# Mutating an antibody Fv against RaiA

Target, ribosome-associated translation inhibitor RaiA from Pseudomonadota: MQIDIQARDFTLTEGLRAHVERRLRFALTRYRDCVRRITVRLADVNGPRRGADKRCLLQLRLNGLPDIIVEDIEADLYVAVDRAVSRARRTVERYQQRRRNPLNHPFQQGSDDWV

Starting Fv: VH: QVQLQESGPGLVKPSETLSLTCTVSGFSVSDYDLHWVRQAPGKGLEWLGVIDTNGYTDYNTPFTSRLTISVDTSKNQFSLKLSSVTAADTAVYYCAREDHSAFDHWGQGTLVTVSS VL: EIVLTQSPDFQSVTPKEKVTITCRASQSLYDFLHWYQQKPDQSPKLLIKHADELESGIPSRFSGSGSGTDFTLTINSLEAEDAATYYCQQSPSYPYTFGQGTKLEIK

The site lies mostly on the target's β-strands. It is rich in arginine (R8, R36, R37, R41, R55, R61), with polar residues such as Q2, D4, Q6 and Q59 and a hydrophobic patch at L57 and I69. Binder residues carry HC or LC for the heavy or light chain, and residues without a prefix belong to the target. Numbering runs sequentially along each chain and follows no antibody scheme.

All structures here are predicted, and every effect on binding comes from a model's assessment of the interface, with nothing measured. Each candidate is made from the best design so far, called the parent, and compared with it.

## The light chain around R41 and R61

The first candidate carries LC H50Q in CDR-L2, where the histidine hydrogen-bonds to R41 and rests against it. Computed binding goes down sharply. The model cannot place this Fv on the target with confidence, so there are no new contacts to read. Glutamine can also form hydrogen bonds, which suggests that the shape of the ring matters against the flat end of the arginine.

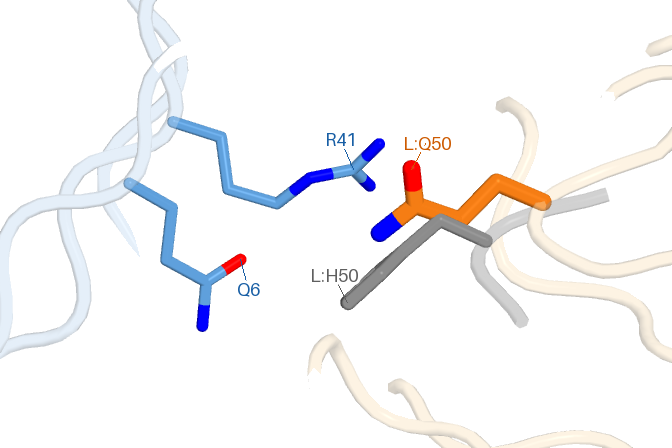
LC H50Q is shown with the old side chain in gray, the new one in orange, and target Q6 and R41 in blue. Dashes in these pictures mark polar contacts in a single prediction; the text goes by what most predictions agree on, which may be fewer bonds.

LC Y96W enlarges a CDR-L3 tyrosine that lies against R61 and hydrogen-bonds to it. This candidate underperforms the parent in silico. The tryptophan finds no consistent partner and the Fv shifts: HC D33 gains salt bridges to R36 and R61, while HC T53 loses Q2 and both HC Y56 and HC D58 lose R36. A larger ring without the hydroxyl probably cannot hold R61 in the same way.

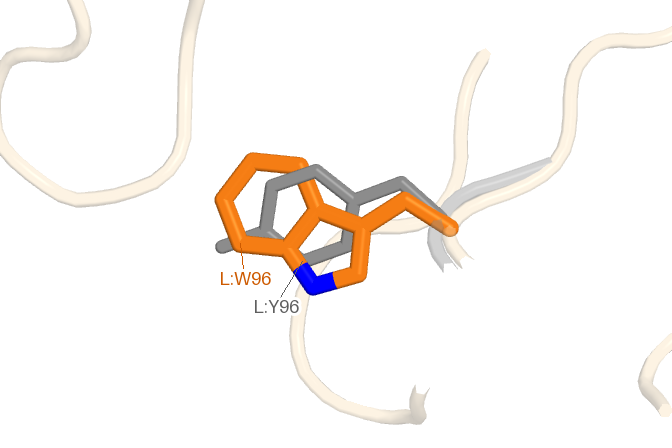
LC Y96W is shown with the old binder laid onto the new pose and no target residue near enough to draw.

In CDR-L2, LC E53R reverses the charge of a glutamate that forms a salt bridge with R41. The modelled interaction gets much weaker, and no reliable binding geometry emerges. The likely cause is that an attraction to R41 becomes a repulsion, with R8 adding more positive charge nearby.

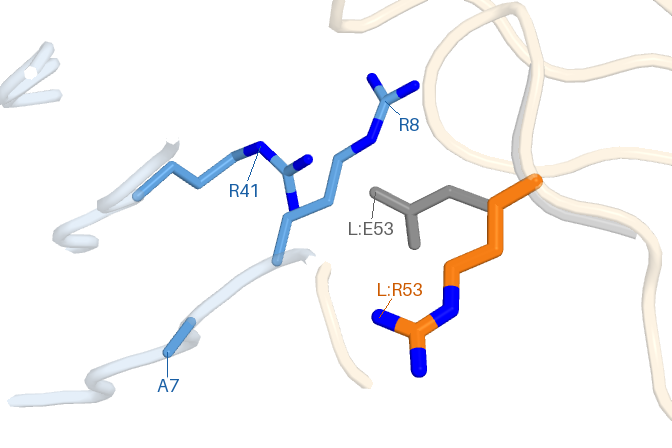
LC E53R, laid onto the parent's pose, appears with target A7, R8 and R41.

LC D31E lengthens a CDR-L1 acid that sits against R41 and forms salt bridges with R41 and R55. The candidate outperforms the starting design in silico and becomes the parent. The glutamate keeps those contacts and also reaches L57, while LC Y94 gains a hydrogen bond to R61. The extra methylene plausibly lets the side chain touch the hydrophobic patch while its charge stays with the arginines.

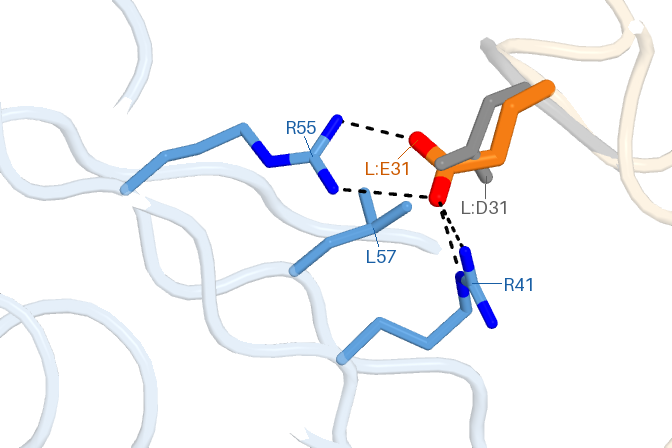
LC D31E is drawn with target R41, R55 and L57.

## The hydrophobic patch and its polar neighbours

Next door, LC Y30H replaces a tyrosine that lies across L57, I69 and E71. Computed binding is about the same, and the parent stays. The histidine touches only I69, and LC E53 picks up a salt bridge to R8. Either the lost packing matters little or the new bridge offsets it; this candidate cannot separate the two.

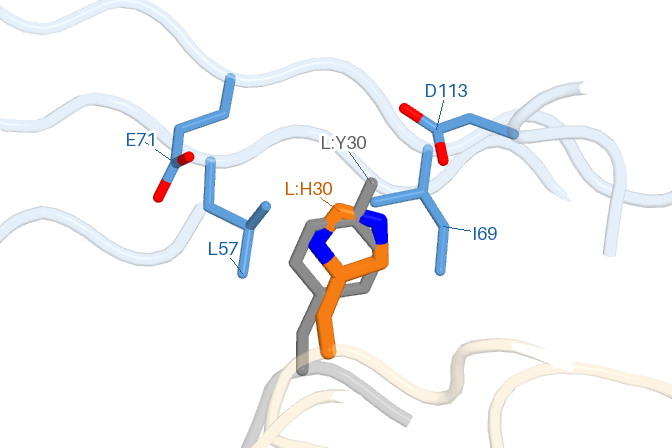
LC Y30H appears with target L57, I69, E71 and D113.

HC S101L puts a branched hydrophobic residue in CDR-H3, where the serine only grazes Q59. It scores far below the parent. The leucine does press against Q59, but the Fv moves: HC D33 trades R37 for R36 and R61, and HC Y56 and HC D58 let go of R36. The serine may occupy a polar space too tight for added bulk.

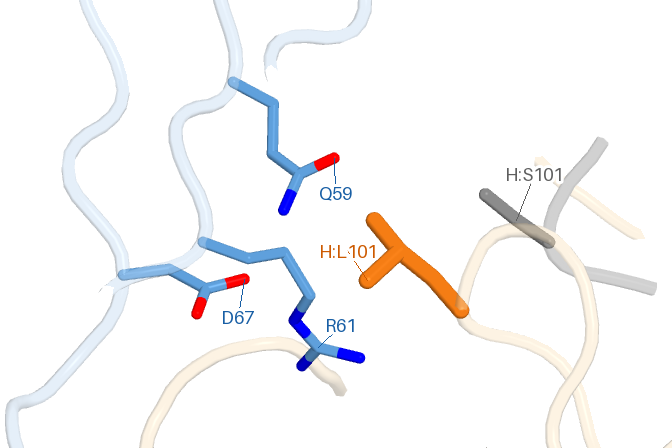
HC S101L is shown with target Q59, R61 and D67.

LC H50E places an acid where the histidine packs against R41 and hydrogen-bonds to it. The modelled interaction gets weaker. The glutamate pairs with R8 instead, and the Fv repositions. HC N54 gains Q2 and HC S101 gains R41, but HC E98 loses its salt bridge to R37 and HC H100 its hydrogen bonds to D4 and Q6. Together with the glutamine result, this suggests that neither polarity nor a complementary charge replaces the ring's fit on R41.

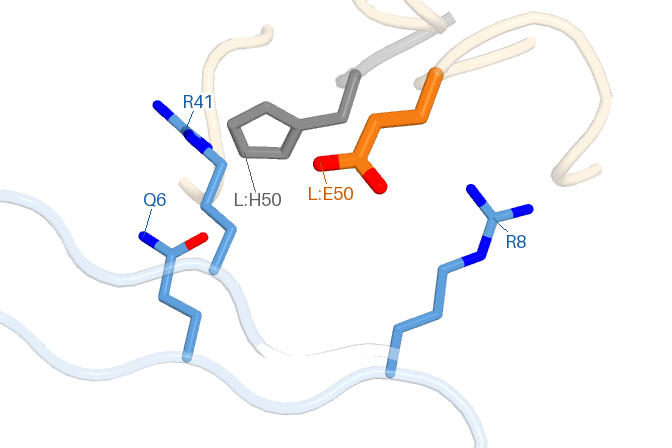
LC H50E is drawn with target Q6, R8 and R41.

## Hydrogen bonds to Q59, R61 and Q2

LC S91H changes a CDR-L3 residue that hydrogen-bonds to Q59 and R61 through its backbone. Computed binding goes down. The histidine makes the same backbone bonds, so the contacts do not explain the loss.

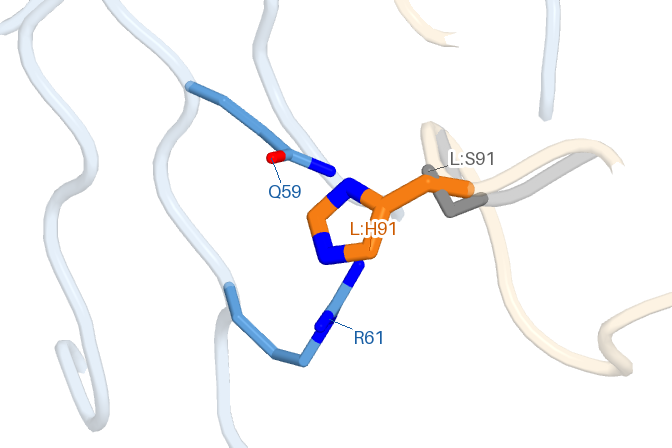
LC S91H appears beside target Q59 and R61.

In CDR-H2, HC T53Q swaps a threonine that hydrogen-bonds to Q2 for a longer neutral side chain. The candidate scores about level with the parent and is not kept. The glutamine leans on Q2 without the hydrogen bond, so neutral packing seems an adequate substitute here.

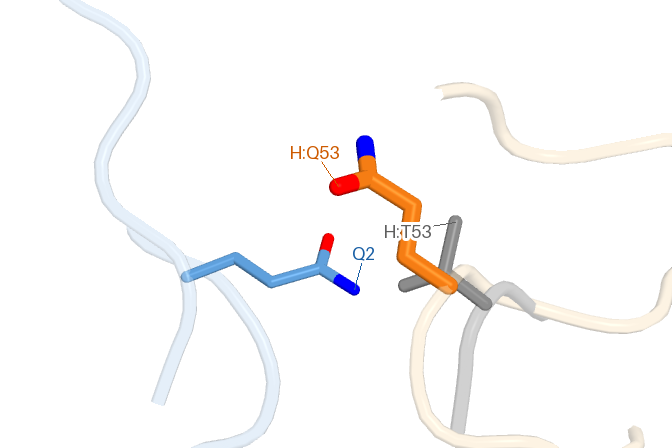
HC T53Q is shown with target Q2.

LC P92V replaces a CDR-L3 proline that touches I69 and hydrogen-bonds to Q59 through its backbone. The modelled interaction gets stronger, and this mutation joins LC D31E in the parent. The valine keeps the bond to Q59 but not the contact with I69. HC H100 also loses its hydrogen bond to Q6, and LC Y30 its contact with E71. These losses do not explain a gain; one possibility is that the loop settles better without proline's constraint on the backbone.

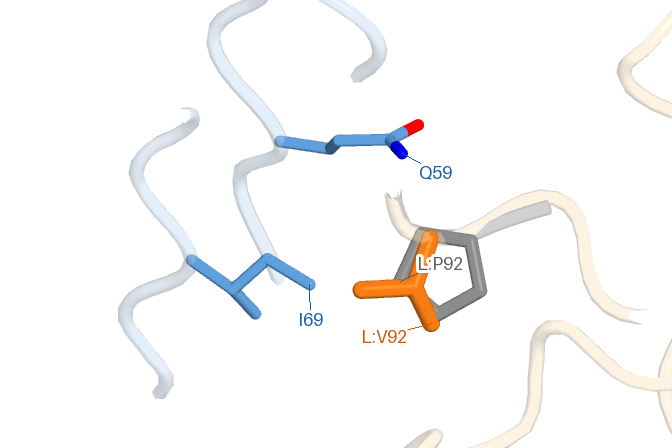
LC P92V is drawn with target Q59 and I69.

## CDR-L1 and CDR-H3 across the strands

LC E31R reverses the charge of the glutamate that bridges to R41 and R55 and lies against R41 and L57. The candidate underperforms the parent by a wide margin in silico, and the model finds no dependable placement for it. Aspartate and glutamate both pair with these arginines, so repulsion between like charges is the probable cause.

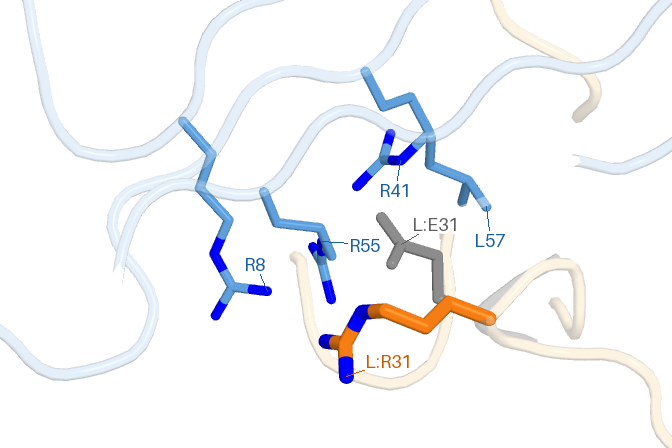
LC E31R appears with target R8, R41, R55 and L57.

HC S101Y introduces an aromatic ring where the serine now lightly brushes R37, T39 and Q59. Computed binding drops steeply. The tyrosine hydrogen-bonds to T39 and Q59 and packs against both and R61, but LC S91 loses its backbone bond to Q59. As with leucine, a larger residue gains contacts of its own while existing ones break, which points to crowding.

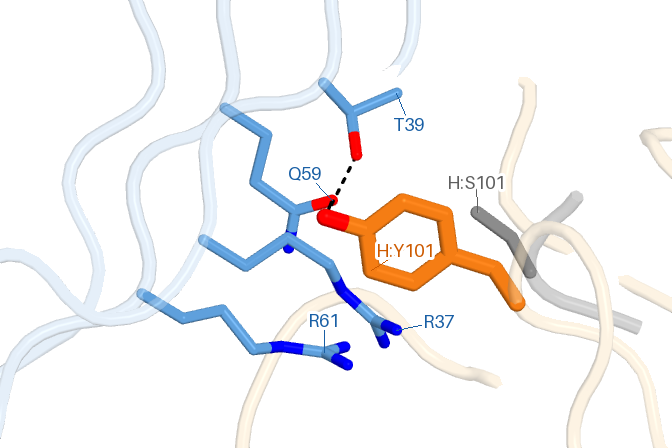
HC S101Y is shown among target R37, T39, Q59 and R61.

LC Y30F removes the hydroxyl from the tyrosine, which in this parent rests on L57 and I69. The modelled interaction is essentially unchanged, and the tyrosine stays. Phenylalanine covers the same residues, so the hydroxyl appears dispensable. Given the histidine result as well, this position seems to accept several kinds of ring.

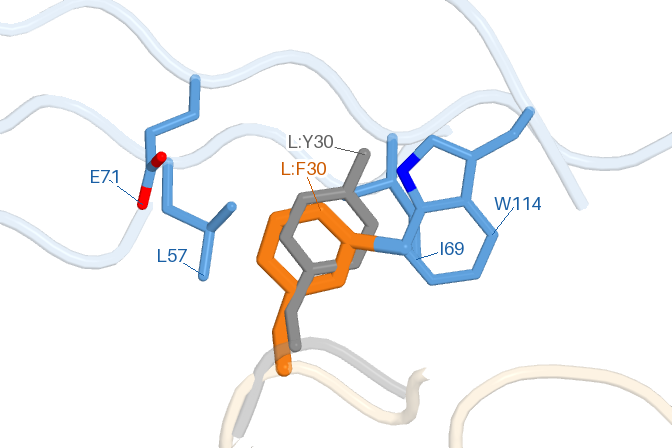
LC Y30F is drawn with target L57, I69, E71 and W114.

## The heavy chain at Q2 and R37, and CDR-L3 beside I69

HC T53D puts an acid in place of the threonine that hydrogen-bonds to Q2. This candidate scores far below the parent. The aspartate touches Q2 without the hydrogen bond, but so does the tolerated glutamine, so the lost bond alone is a poor explanation. The charge is the likelier problem, perhaps because it finds no positive partner and D4 lies close along the target strand.

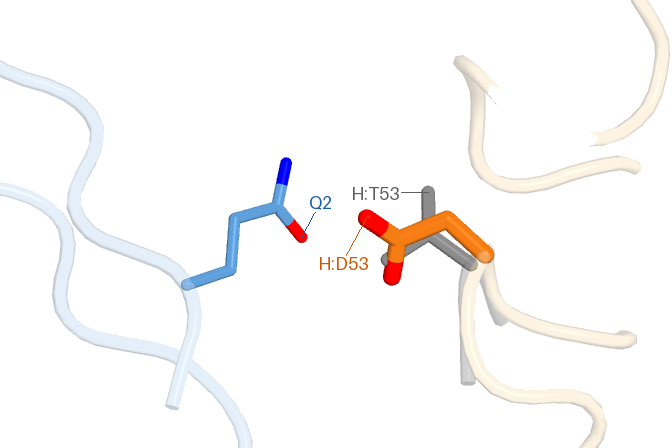
HC T53D appears next to target Q2.

LC V92Y enlarges the valine, whose contact is a backbone hydrogen bond to Q59. Computed binding holds steady, and the parent is retained. The tyrosine keeps that bond and reaches I69, while LC Y30 regains E71 and LC E31 loses L57. The added packing appears to bring no net benefit.

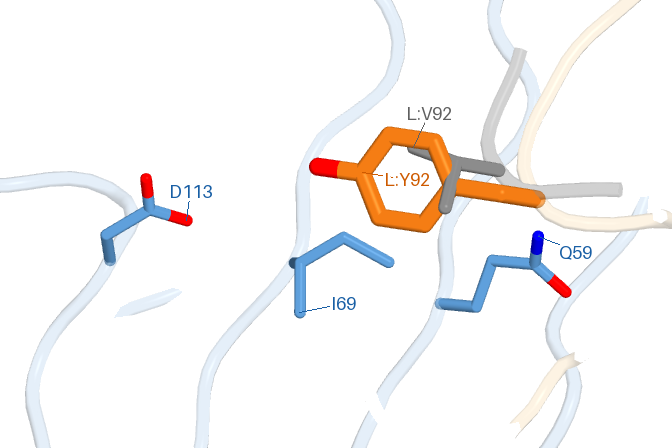
LC V92Y is shown with target Q59, I69 and D113.

In CDR-H1, HC D33R reverses the charge of an aspartate that forms a salt bridge with R37. The modelled interaction becomes far weaker. The arginine pairs with D4 and lies against Q6 in a shifted complex. HC D52 moves from R36 to R37, HC Y56 moves from R36 to Q2, HC D58 gains R61, and HC T53 loses its bond to Q2. Repulsion from R37 probably favors this rearrangement, and the new pairings do not appear to compensate.

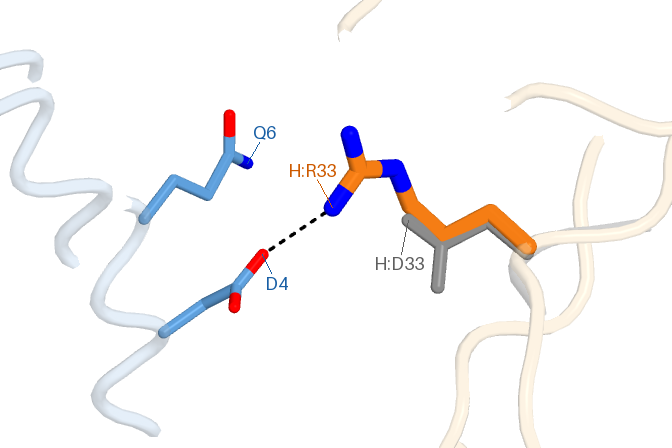
HC D33R is drawn with target D4 and Q6, with the old binder laid onto the new pose.

LC V92L adds a carbon to the valine whose backbone bonds to Q59. It performs much like the parent in silico and is not carried forward. The leucine touches I69, and its backbone bonds to both Q59 and R61. Again LC Y30 regains E71 while LC E31 loses L57. Since valine, tyrosine and leucine fare alike, the earlier gain here probably owes more to removing proline than to any particular side chain.

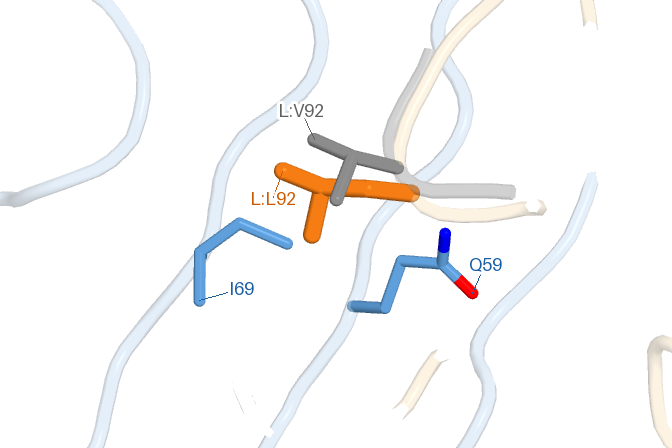
LC V92L appears with target Q59 and I69.

HC D33Y exchanges the aspartate paired with R37 for a neutral aromatic residue. Computed binding falls a long way. The tyrosine lies against R37 with no salt bridge, while HC Y56 gains contact with N63 and HC H100 regains its hydrogen bond to Q6. Both replacements at this position remove the acid and add bulk, so a compact negative partner for R37 is probably what matters.

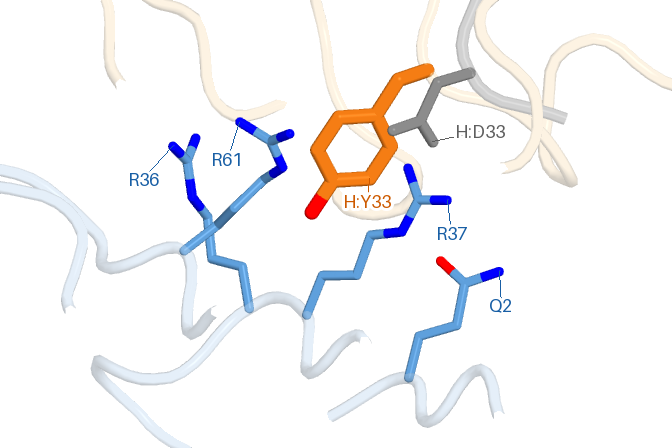
HC D33Y is shown with target Q2, R36, R37 and R61.

## The whole interface

The best design carries LC D31E and LC P92V, with the heavy chain unchanged. It far outperforms the starting Fv in silico, and its interface is predicted with confidence.

Final Fv: VH: QVQLQESGPGLVKPSETLSLTCTVSGFSVSDYDLHWVRQAPGKGLEWLGVIDTNGYTDYNTPFTSRLTISVDTSKNQFSLKLSSVTAADTAVYYCAREDHSAFDHWGQGTLVTVSS VL: EIVLTQSPDFQSVTPKEKVTITCRASQSLYEFLHWYQQKPDQSPKLLIKHADELESGIPSRFSGSGSGTDFTLTINSLEAEDAATYYCQQSVSYPYTFGQGTKLEIK

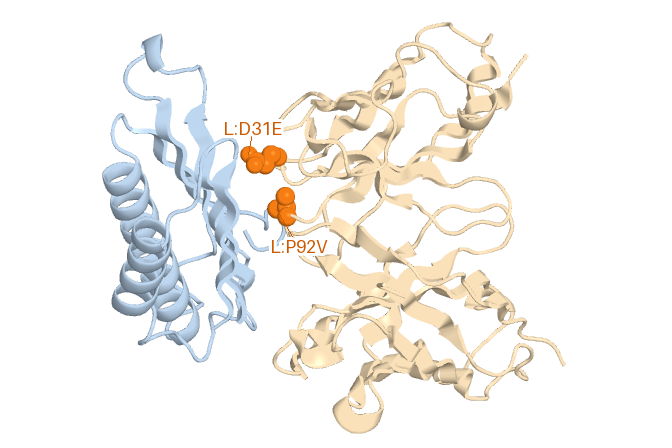
The final complex is shown with the target in pale blue, the binder in pale orange, and the side chains from LC D31E and LC P92V as orange spheres.

The predictions favor a binder that meets RaiA's arginines with well-placed acids. The clearest cases are LC 31 facing R41 and R55, where glutamate is preferred to aspartate, LC E53 facing R8 and R41, and HC D33 facing R37. HC D52 and HC D58 at R36, HC E98 at R37 and LC D52 at R8 follow the same pattern, though no mutation tests them. Rings fitted against arginines also appear important, with histidine favored at LC 50 on R41 and tyrosine at LC 96 on R61.

Near Q59, the predictions favor small serines at HC 101 and LC 91. LC 92 bonds through its backbone and does better with valine than proline, with leucine and tyrosine about equal to valine. LC 30 accepts tyrosine, phenylalanine or histidine beside I69, and HC 53 accepts neutral threonine or glutamine beside Q2.

The modelled results argue against replacing the arginine-facing acids with positive or bulky neutral residues, enlarging HC 101, LC 91 or LC 96, and adding acids at HC 53 or LC 50. Even on this positively charged surface, an acid seems to help only where it reaches an arginine without disturbing the contacts around it.